The target is phosphoglycerate mutase from Xanthomonadaceae: MQTTFIVVRHAEKLAGGAEDPPLDGDGQARAQALAQTLAEVPLQAVYSTPTRRTRETAAPVAAAMGLEVRDYDPGLAPSELATMLHIRHAGDTVLLVGHSNTVPGIVTALCACPVDPLTEEDYGDLYLVRLSADGEATMERGRF

The starting antibody Fv, numbered sequentially along each chain, is: VH: QVQLQESGPGLVKPSETLSLTCTVSGFSVSDADLHWVRQAPGKGLEWLGVIASDGKLYYNTPFTSRLTISVDTSKNQFSLKLSSVTAADTAVYYCARDRGGNLDHWGQGTLVTVSS VL: EIVLTQSPDFQSVTPKEKVTITCRASQSVLFFFHWYQQKPDQSPKLLIKHVSTLHSGIPSRFSGSGSGTDFTLTINSLEAEDAATYYCQQTFLTRWTFGQGTKLEIK

Predicted structure:
Amino acid sequence: MQTTFIVVRHAEKLAGGAEDPPLDGDGQARAQALAQTLAEVPLQAVYSTPTRRTRETAAPVAAAMGLEVRDYDPGLAPSELATMLHIRHAGDTVLLVGHSNTVPGIVTALCACPVDPLTEEDYGDLYLVRLSADGEATMERGRF
Amino acid sequence: QVQLQESGPGLVKPSETLSLTCTVSGFSVSDADLHWVRQAPGKGLEWLGVIASDGKLYYNTPFTSRLTISVDTSKNQFSLKLSSVTAADTAVYYCARDRGGNLDHWGQGTLVTVSS
Amino acid sequence: EIVLTQSPDFQSVTPKEKVTITCRASQSVLFFFHWYQQKPDQSPKLLIKHVSTLHSGIPSRFSGSGSGTDFTLTINSLEAEDAATYYCQQTFLTRWTFGQGTKLEIK
């Protein structure tokens, strides 16, 4: 049994200081690219925080898989989120969309491995974490 | 304030079914992962199983054939049934709430004795 | 099944002492490891979550450390109210287990 978590930061957001900005045009294109990158991945669930930019990043791939985008509580610490996912999704492949300040911590909580911080210019990083039943974890960094 | 309270018979005959209910307040049973844990007299804690907020069930391996966990959202309760009990099932039974993978709130526990 | 083995099973301790309890897992559980405290005739209480994070309201004299298979609970300057049984727990995937417990008594 293998458990897989795919963790990404939301795509590019509309500038201008709105409280809950949507994706901009580059962001919309990147959300479509995420769906293409994951087209052959057998996702069982898709999660995002309840912001427009994270939900819109998740929406194309969720639609392509016939899945709903589920909210997760942004007040959960990364370690709390990771443990909740262990309970709900053992043996599953799951996509999580988060933020530049939270994604590295979420990946670390899932793999127990070091992950460098993201800058605000870092869009398109994809973290793939695989857990084996015997407690081995791997993390691979890709792009979308 | 989050509270959990176990209820049910304190005495069960061997070979019968142990049945307990946990009544919850301060949150909805549909918004949390809910666990049963037991503790035989003078012994340690033993995890029995969980019902996740999405309805998925996970039972500790020794109990997979005897244990049923269910939820009643209309009463804000969840329940445990353990069939074919023996004296080895004598224990204090706890219900507990899972937040972020941690059992952060526990019921007071109820002793169930399996005896003729 | 992932077995957690605590050491010691029992310890008689003096107030103000530093106390260390260890827990070893039969396989790696990464950071999915927690500590509970249970006083006599009470329900267990969450003490430390995810190896080292104190649960809300837990005194700073409690600390946790470790990773993978080897974990430690430390009580700096023990107080009389810390007389209790301590349980480690792992939550790796759906195979949750507790250690057998460590009982601390005050001399």
């Amino acid at each position: 049994m293998q458990t897989t978590f795919i963790v990404v930061r939301h795509a590019e957001k509309l500038a201008g200081g709105a409280e809950d900005p949507p994706l901009d045009g580059d962001g919309q294109a990147r959300a479509q690219a995420l769906a293409q990158t994951l087209a052959e991945v057998p996702l069982q669930a898709v999660y995002s925080t309840p912001t427009r930019r994270t939900r819109e990043t998740a929406a194309p791939v969720a639609a392509a898989m016939g899945l709903e985008v589920r909210d997760y509580d942004p007040g959960l610490a990364p370690s709390e989120l990771a443990t909740m996912l262990h309970i709900r999704h053992a043996g599953d492949t799951v996509l999580l969309v988060g933020h530049s300040n939270t994604v590295p911590g979420i990946v670390t909580a899932l793999c127990a491995c070091p992950v460098d911080p993201l800058t605000e210019e870092d869009y398109g990083d994809l973290y793939l974490v695989r857990l084996s039943a015997d407690g081995e974890a791997t993390m691979e960094r890709g792009r979308f | 304030q989050v509270q959990l309270q176990e209820s049910g018979p304190g005495l069960v005959k061997p070979s019968e079914t142990l049945s307990l209910t946990c009544t919850v307040s301060g949150f909805s049973v549909s918004d949390a992962d809910l666990h049963w844990v037991r503790q035989a007299p003078g012994k340690g804690l033993e995890w029995l199983g969980v019902i996740a907020s999405d309805g998925k069930l996970y039972y500790n391996t020794p109990f997979t054939s005897r244990l049923t966990i269910s939820v009643d959202t209309s009463k804000n309760q969840f329940s445990l049934k353990l069939s074919s009990v023996t004296a080895a099932d004598t224990a204090v039974y706890y219900c507990a709430r899972d937040r972020g993978g941690n059992l952060d709130h526990w019921g007071q526990g109820t002793l169930v004795t399996v005896s003729s | 099944e992932i077995v957690l083995t605590q050491s010691p099973d029992f310890q008689s301790v003096t107030p103000k002492e530093k106390v260390t309890i260890t827990c070893r897992a039969s396989q790696s559980v990464l950071f999915f490891f927690h500590w509970y405290q249970q006083k006599p005739d009470q329900s267990p209480k969450l003490l430390i979550k995810h190896v080292s994070t104190l649960h809300s309201g837990i005194p700073s004299r409690f600390s946790g450390s470790g990773s993978g298979t080897d974990f430690t609970l430390t009580i700096n300057s023990l107080e009389a109210e810390d007389a209790a049984t301590y349980y480690c727990q792992q939550t790796f995937l759906t195979r949750w287990t507790f250690g057998q417990g460590t009982k601390l008594e005050i001399k």

All structures and binding effects described here are computed predictions, not measurements.

Does p.Phe31Arg in light-chain CDR-L1 compromise binding relative to the starting design, whose pose is too uncertain to assign Phe31 any contacts?

No, it is a large predicted improvement, and the edit is carried forward. Arg31 makes no consistent contact with the target, so contacts do not explain the gain.

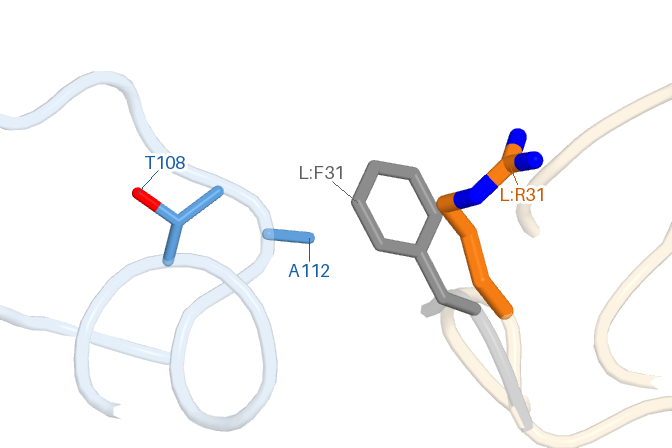
Light-chain p.Phe31Arg is shown with target Thr108 and Ala112, with the old side chain gray, the new one orange and the target's residues blue. Only one of the repeated predictions is pictured each time, with dashes for its possible hydrogen bonds; the discussion ignores those that don't recur across predictions.

Would p.Gly100Phe in heavy-chain CDR-H3, where glycine grazes target Leu76, Glu80 and Thr83, make the antibody bind any differently?

Yes, predicted binding is far weaker than for the best design so far, and glycine stays. The variant cannot be placed reliably, suggesting that this version of the interface does not readily accommodate the ring.

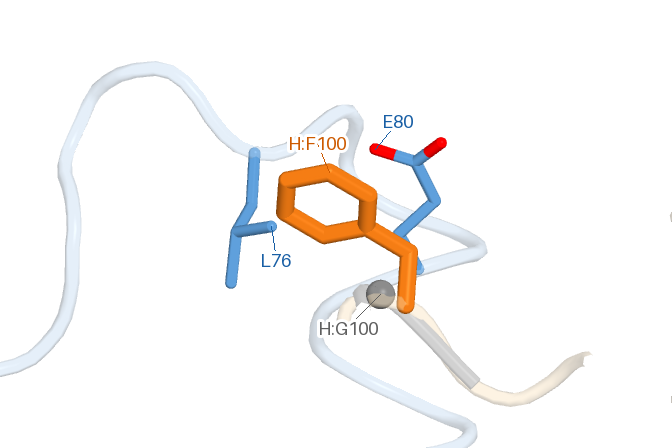
Heavy-chain p.Gly100Phe is laid onto the earlier design's pose beside target Leu76 and Glu80.

Would p.Thr94Val in light-chain CDR-L3, where threonine rests against target Ile87 and Ala90, help or hurt?

It hurts predicted binding badly and is dropped. Valine keeps both contacts, while heavy-chain Lys56 trades an unfavorable approach to target Arg70 for a salt bridge with target Asp92. These contacts do not explain the loss; perhaps threonine's hydroxyl supports the loop's shape.

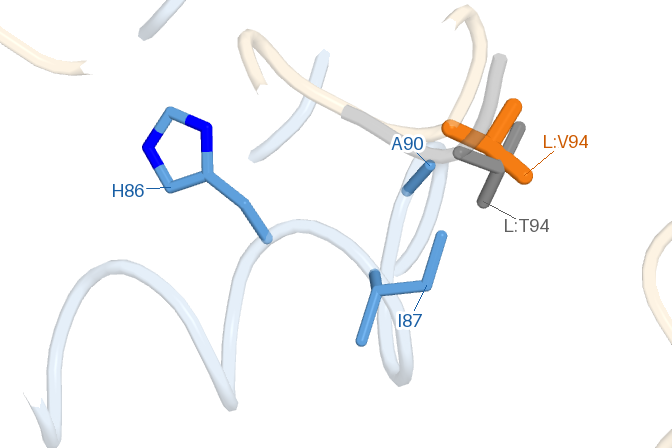
Light-chain p.Thr94Val is shown with target His86, Ile87 and Ala90.

Does p.Ala52Glu in heavy-chain CDR-H2, where alanine just reaches target Arg88, compromise binding?

Yes, severely in the prediction, so alanine stays. No reliable pose emerges. Although glutamate could pair with arginine, burying its charge here may cost more than pairing returns.

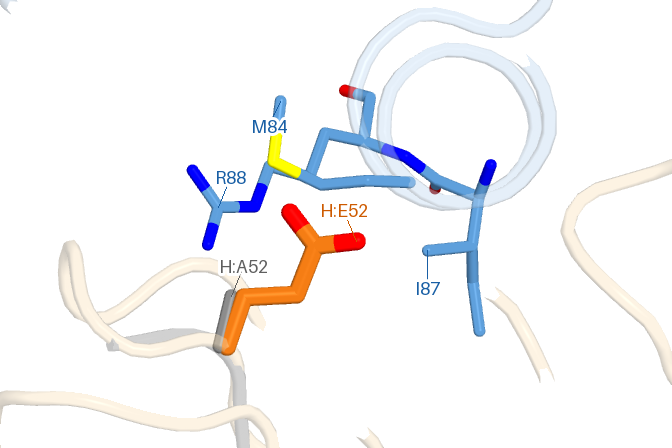
Heavy-chain p.Ala52Glu is laid onto the earlier design's pose beside target Met84, Ile87 and Arg88.

Light-chain Gln27, in CDR-L1, hydrogen-bonds to the backbone of target Ala133 and lies against Asp134. Would p.Gln27Asn change binding?

Yes, modelled binding is much weaker, and the edit is discarded. Asparagine loses the hydrogen bond and only brushes target Asp134, probably because it is one carbon shorter.

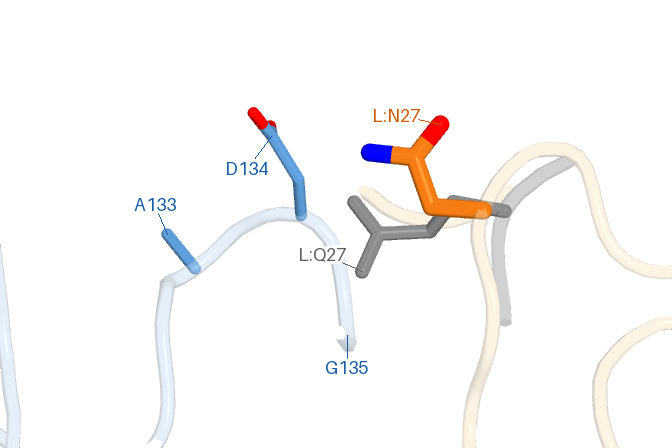
Light-chain p.Gln27Asn is shown with target Ala133, Asp134 and Gly135.

Would p.Thr91Arg in light-chain CDR-L3, where threonine sits against target Thr83, help or hurt?

It is predicted to hurt greatly and is not kept. The pose becomes uncertain, plausibly because a long, charged side chain fits poorly against this target helix.

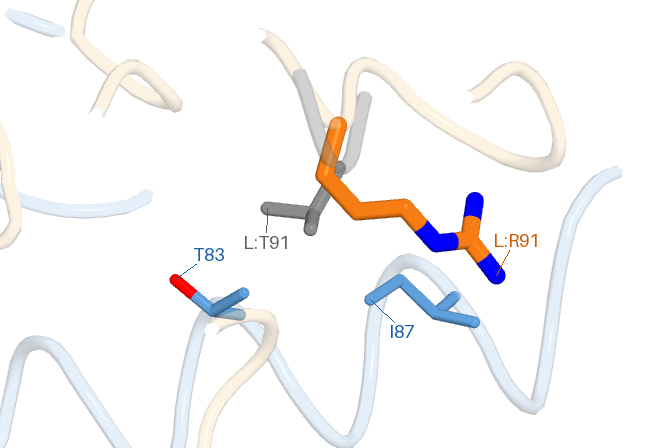
Light-chain p.Thr91Arg is shown with target Thr83 and Ile87.

Does light-chain p.Thr91Val, at that same contact with target Thr83, compromise binding?

No, predicted binding improves, and this becomes the best design so far. Valine retains the contact, and its compact, nonpolar shape may suit burial there. Heavy-chain Lys56 and Tyr58 and light-chain Gln27 gain hydrogen bonds to the target backbone at Arg88, Ile87 and Asp134, respectively, while heavy-chain Asp54 loses its salt bridge with target Arg70.

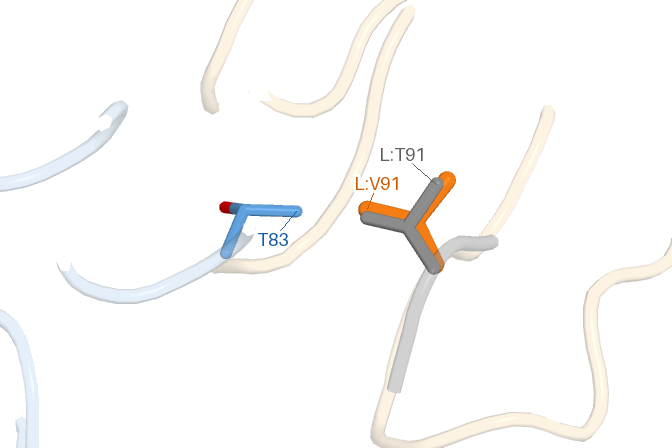
Light-chain p.Thr91Val is shown with target Thr83.

Would p.Asp54Ser in heavy-chain CDR-H2, where aspartate now only skims target Arg70 and Arg88, alter binding?

Yes, computed binding is far weaker, so aspartate stays. Serine holds no stable target contact. A negative charge near two arginines may be useful even without a salt bridge.

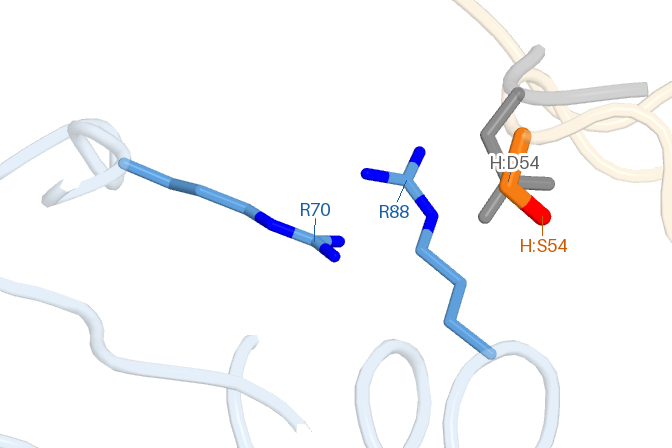
Heavy-chain p.Asp54Ser is shown with target Arg70 and Arg88.

Heavy-chain Tyr58, in CDR-H2, leans on target Ile87 and hydrogen-bonds to its backbone. Would p.Tyr58Phe help or hurt?

Neither, really: predicted binding is about the same, and tyrosine is retained. Phenylalanine preserves the packing without the hydrogen bond, which suggests that the hydroxyl adds little.

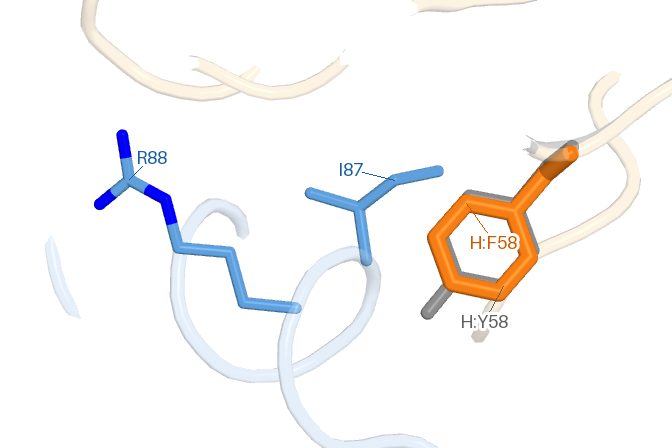
Heavy-chain p.Tyr58Phe is shown with target Ile87 and Arg88.

Does heavy-chain p.Ala52Leu, replacing the alanine in faint contact with target Arg88, compromise binding?

No, it is a predicted improvement and is carried forward. Leucine lightly touches target Ile87 and Arg88. Light-chain Phe92 and Leu93 gain packing against target Ala133, while heavy-chain Val50 and Tyr58 lose their hold on target Ile87. The benefit may come from a shift in how the antibody sits.

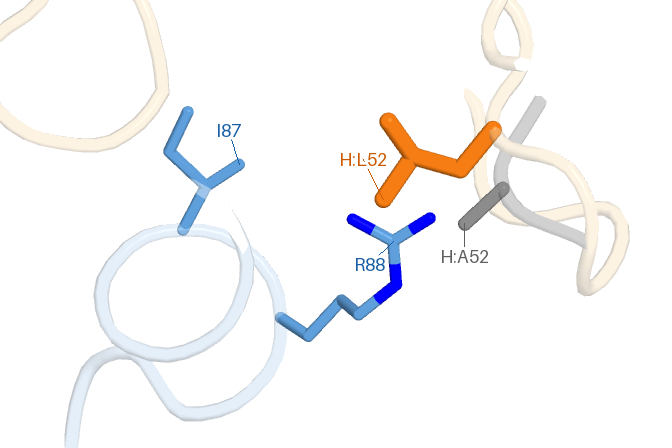
Heavy-chain p.Ala52Leu is shown with target Ile87 and Arg88.

Would p.Phe92Leu in light-chain CDR-L3, where the ring nestles against target His86, Ala133 and Gly135, make a difference?

Yes, binding is expected to weaken, and phenylalanine stays. Leucine only grazes those target residues and Ser132. Nearby light-chain residues gain contacts, but these apparently cannot replace the ring's broad surface.

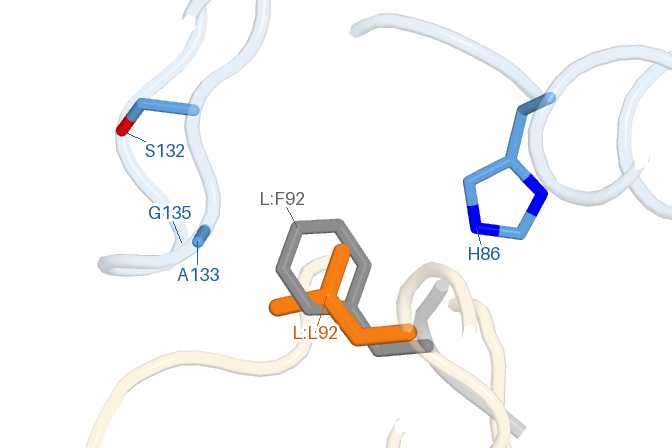
Light-chain p.Phe92Leu is shown with target His86, Ser132, Ala133 and Gly135.

Would p.Gly101Ser in heavy-chain CDR-H3, where glycine makes slight contact with target Thr83, help or hurt?

It hurts modelled binding sharply and is dropped. Serine brushes target Glu80 and Thr83, which does not account for the loss. The loop may need a backbone shape that glycine adopts more easily.

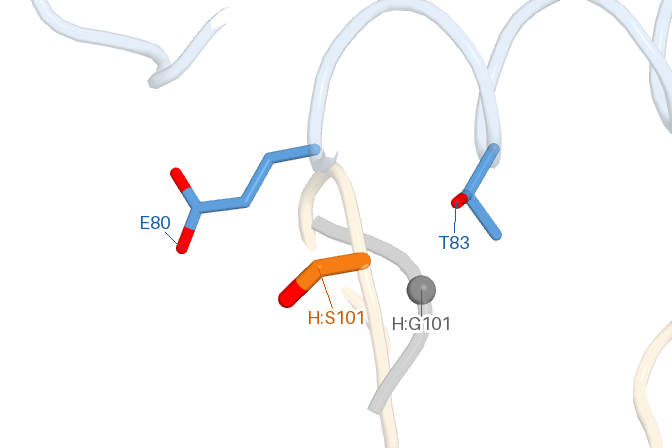
Heavy-chain p.Gly101Ser is shown with target Glu80 and Thr83.

Does light-chain p.Gln27Tyr, replacing the glutamine that bonds to the backbone of target Ala133 and rests on Asp134, compromise binding?

Yes, the predicted loss is large, so glutamine stays. Tyrosine lacks the hydrogen bond and scarcely meets target Asp134, and light-chain Phe92 loses its packing against target Ala133. As with asparagine, the likely problem is losing an amide with glutamine's reach.

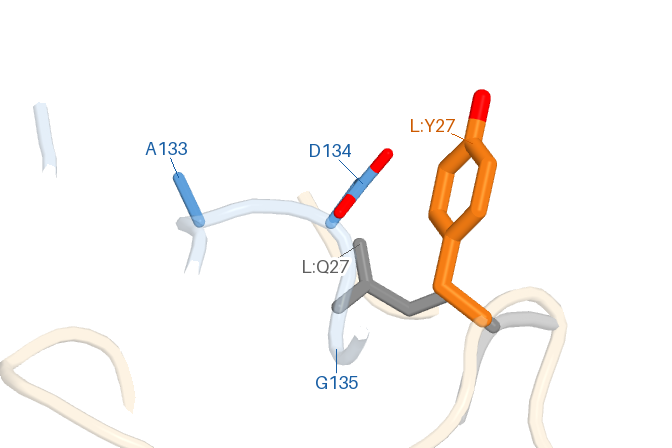
Light-chain p.Gln27Tyr is shown with target Ala133, Asp134 and Gly135.

Heavy-chain Gly100 still grazes target Leu76, Glu80 and Thr83. Would p.Gly100Phe, made on the best design so far, change binding?

Yes, predicted binding is stronger, and the edit is kept. The ring settles against target Leu76, Glu80 and Met84, probably burying nonpolar surface. This variant differs from the earlier Phe100 variant only by light-chain Val91 and heavy-chain Leu52. Either or both may position the antibody to accept the ring, but no variant separates their roles.

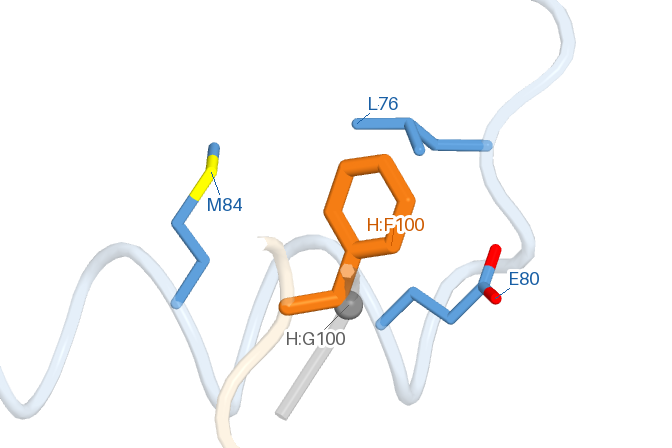
Heavy-chain p.Gly100Phe is shown with target Leu76, Glu80 and Met84.

Would p.Asp33Tyr in heavy-chain CDR-H1, where aspartate lightly touches target Arg88, help or hurt?

It hurts in the prediction and is set aside. Tyrosine hydrogen-bonds to the backbone of target Met84 and presses against Ile87, but light-chain Phe32, Val91 and Arg95 lose contacts with target Ala82, Ile87 and Ala133, respectively. The ring may displace the light chain, and the lost negative charge may also matter.

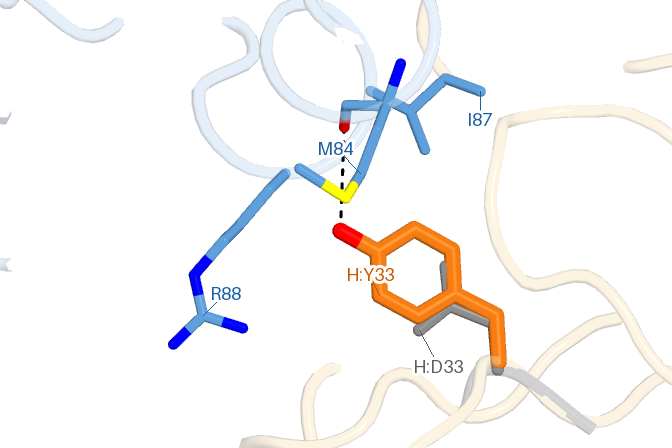
Heavy-chain p.Asp33Tyr is shown with target Met84, Ile87 and Arg88.

Light-chain Leu93, in CDR-L3, fits among target Met1, Thr3, His86 and Ala90, and its backbone hydrogen-bonds to that histidine. Does p.Leu93Trp compromise binding?

Yes, computed binding falls steeply, and leucine stays. Tryptophan keeps the backbone bond and the contacts with target Met1 and Thr3, but trades packing against His86 and Ala90 for Gln2, Leu131, Ser132 and Ala133. Light-chain Val91 and Arg95 again lose contacts, suggesting that the ring is too bulky for leucine's niche.

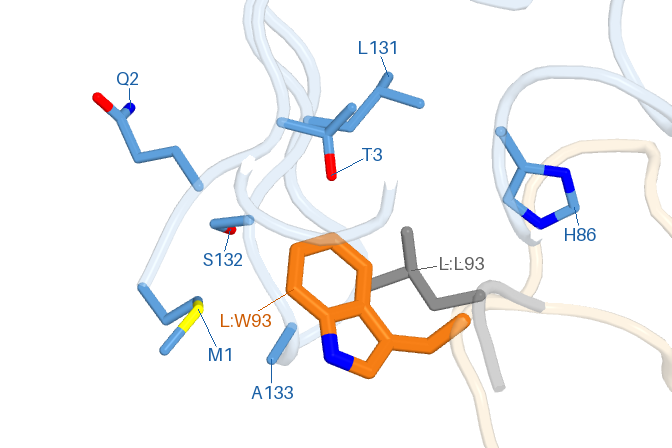
Light-chain p.Leu93Trp is shown with target Met1, Gln2, Thr3, His86, Leu131, Ser132 and Ala133.

Which design ranks highest overall?

It combines light-chain p.Phe31Arg and p.Thr91Val with heavy-chain p.Ala52Leu and p.Gly100Phe. It has a confidently modelled interface and far better predicted binding than the start: VH: QVQLQESGPGLVKPSETLSLTCTVSGFSVSDADLHWVRQAPGKGLEWLGVILSDGKLYYNTPFTSRLTISVDTSKNQFSLKLSSVTAADTAVYYCARDRFGNLDHWGQGTLVTVSS VL: EIVLTQSPDFQSVTPKEKVTITCRASQSVLRFFHWYQQKPDQSPKLLIKHVSTLHSGIPSRFSGSGSGTDFTLTINSLEAEDAATYYCQQVFLTRWTFGQGTKLEIK

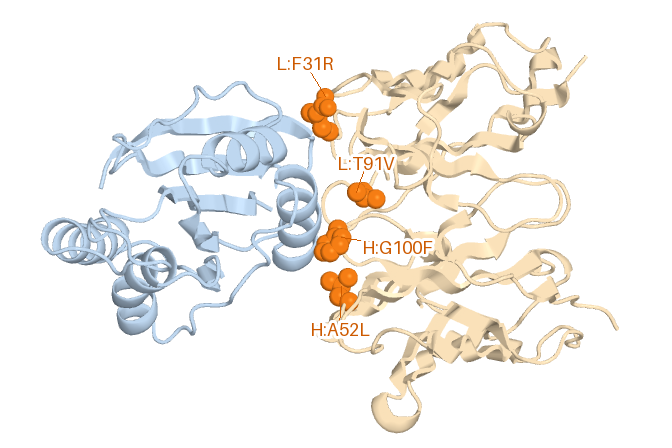
The final complex is shown with the target pale blue, the binder pale orange and the side chains that differ from the start as orange spheres.

What does this target want from a binder?

The predictions favor nonpolar packing along the target's helical surface from Ser79 to Arg88. In the light chain, that means a compact valine at 91, an aromatic ring at 92 and a medium-sized leucine at 93, supported by Phe32, His50 and Trp96. Heavy-chain Phe100 adds to this, though its benefit appears only in the design carrying light-chain Val91 and heavy-chain Leu52.

Polar contacts frame the modelled patch. Light-chain Gln27, Ser28 and Arg95 hydrogen-bond to the backbone of the target's Ala133 to Gly135 loop, light-chain Lys49 pairs with target Glu80, and heavy-chain Ser53 and Lys56 hydrogen-bond to target Arg88. Arginine is favored over phenylalanine at light-chain 31, which ends up against target Ala112.

The predictions also favor keeping light-chain Gln27 and Thr94 and heavy-chain Asp33, Asp54 and Gly101. They disfavor arginine at light-chain 91, glutamate at heavy-chain 52, and bulky rings at light-chain 93 or heavy-chain 33, where new contacts come at the expense of existing ones.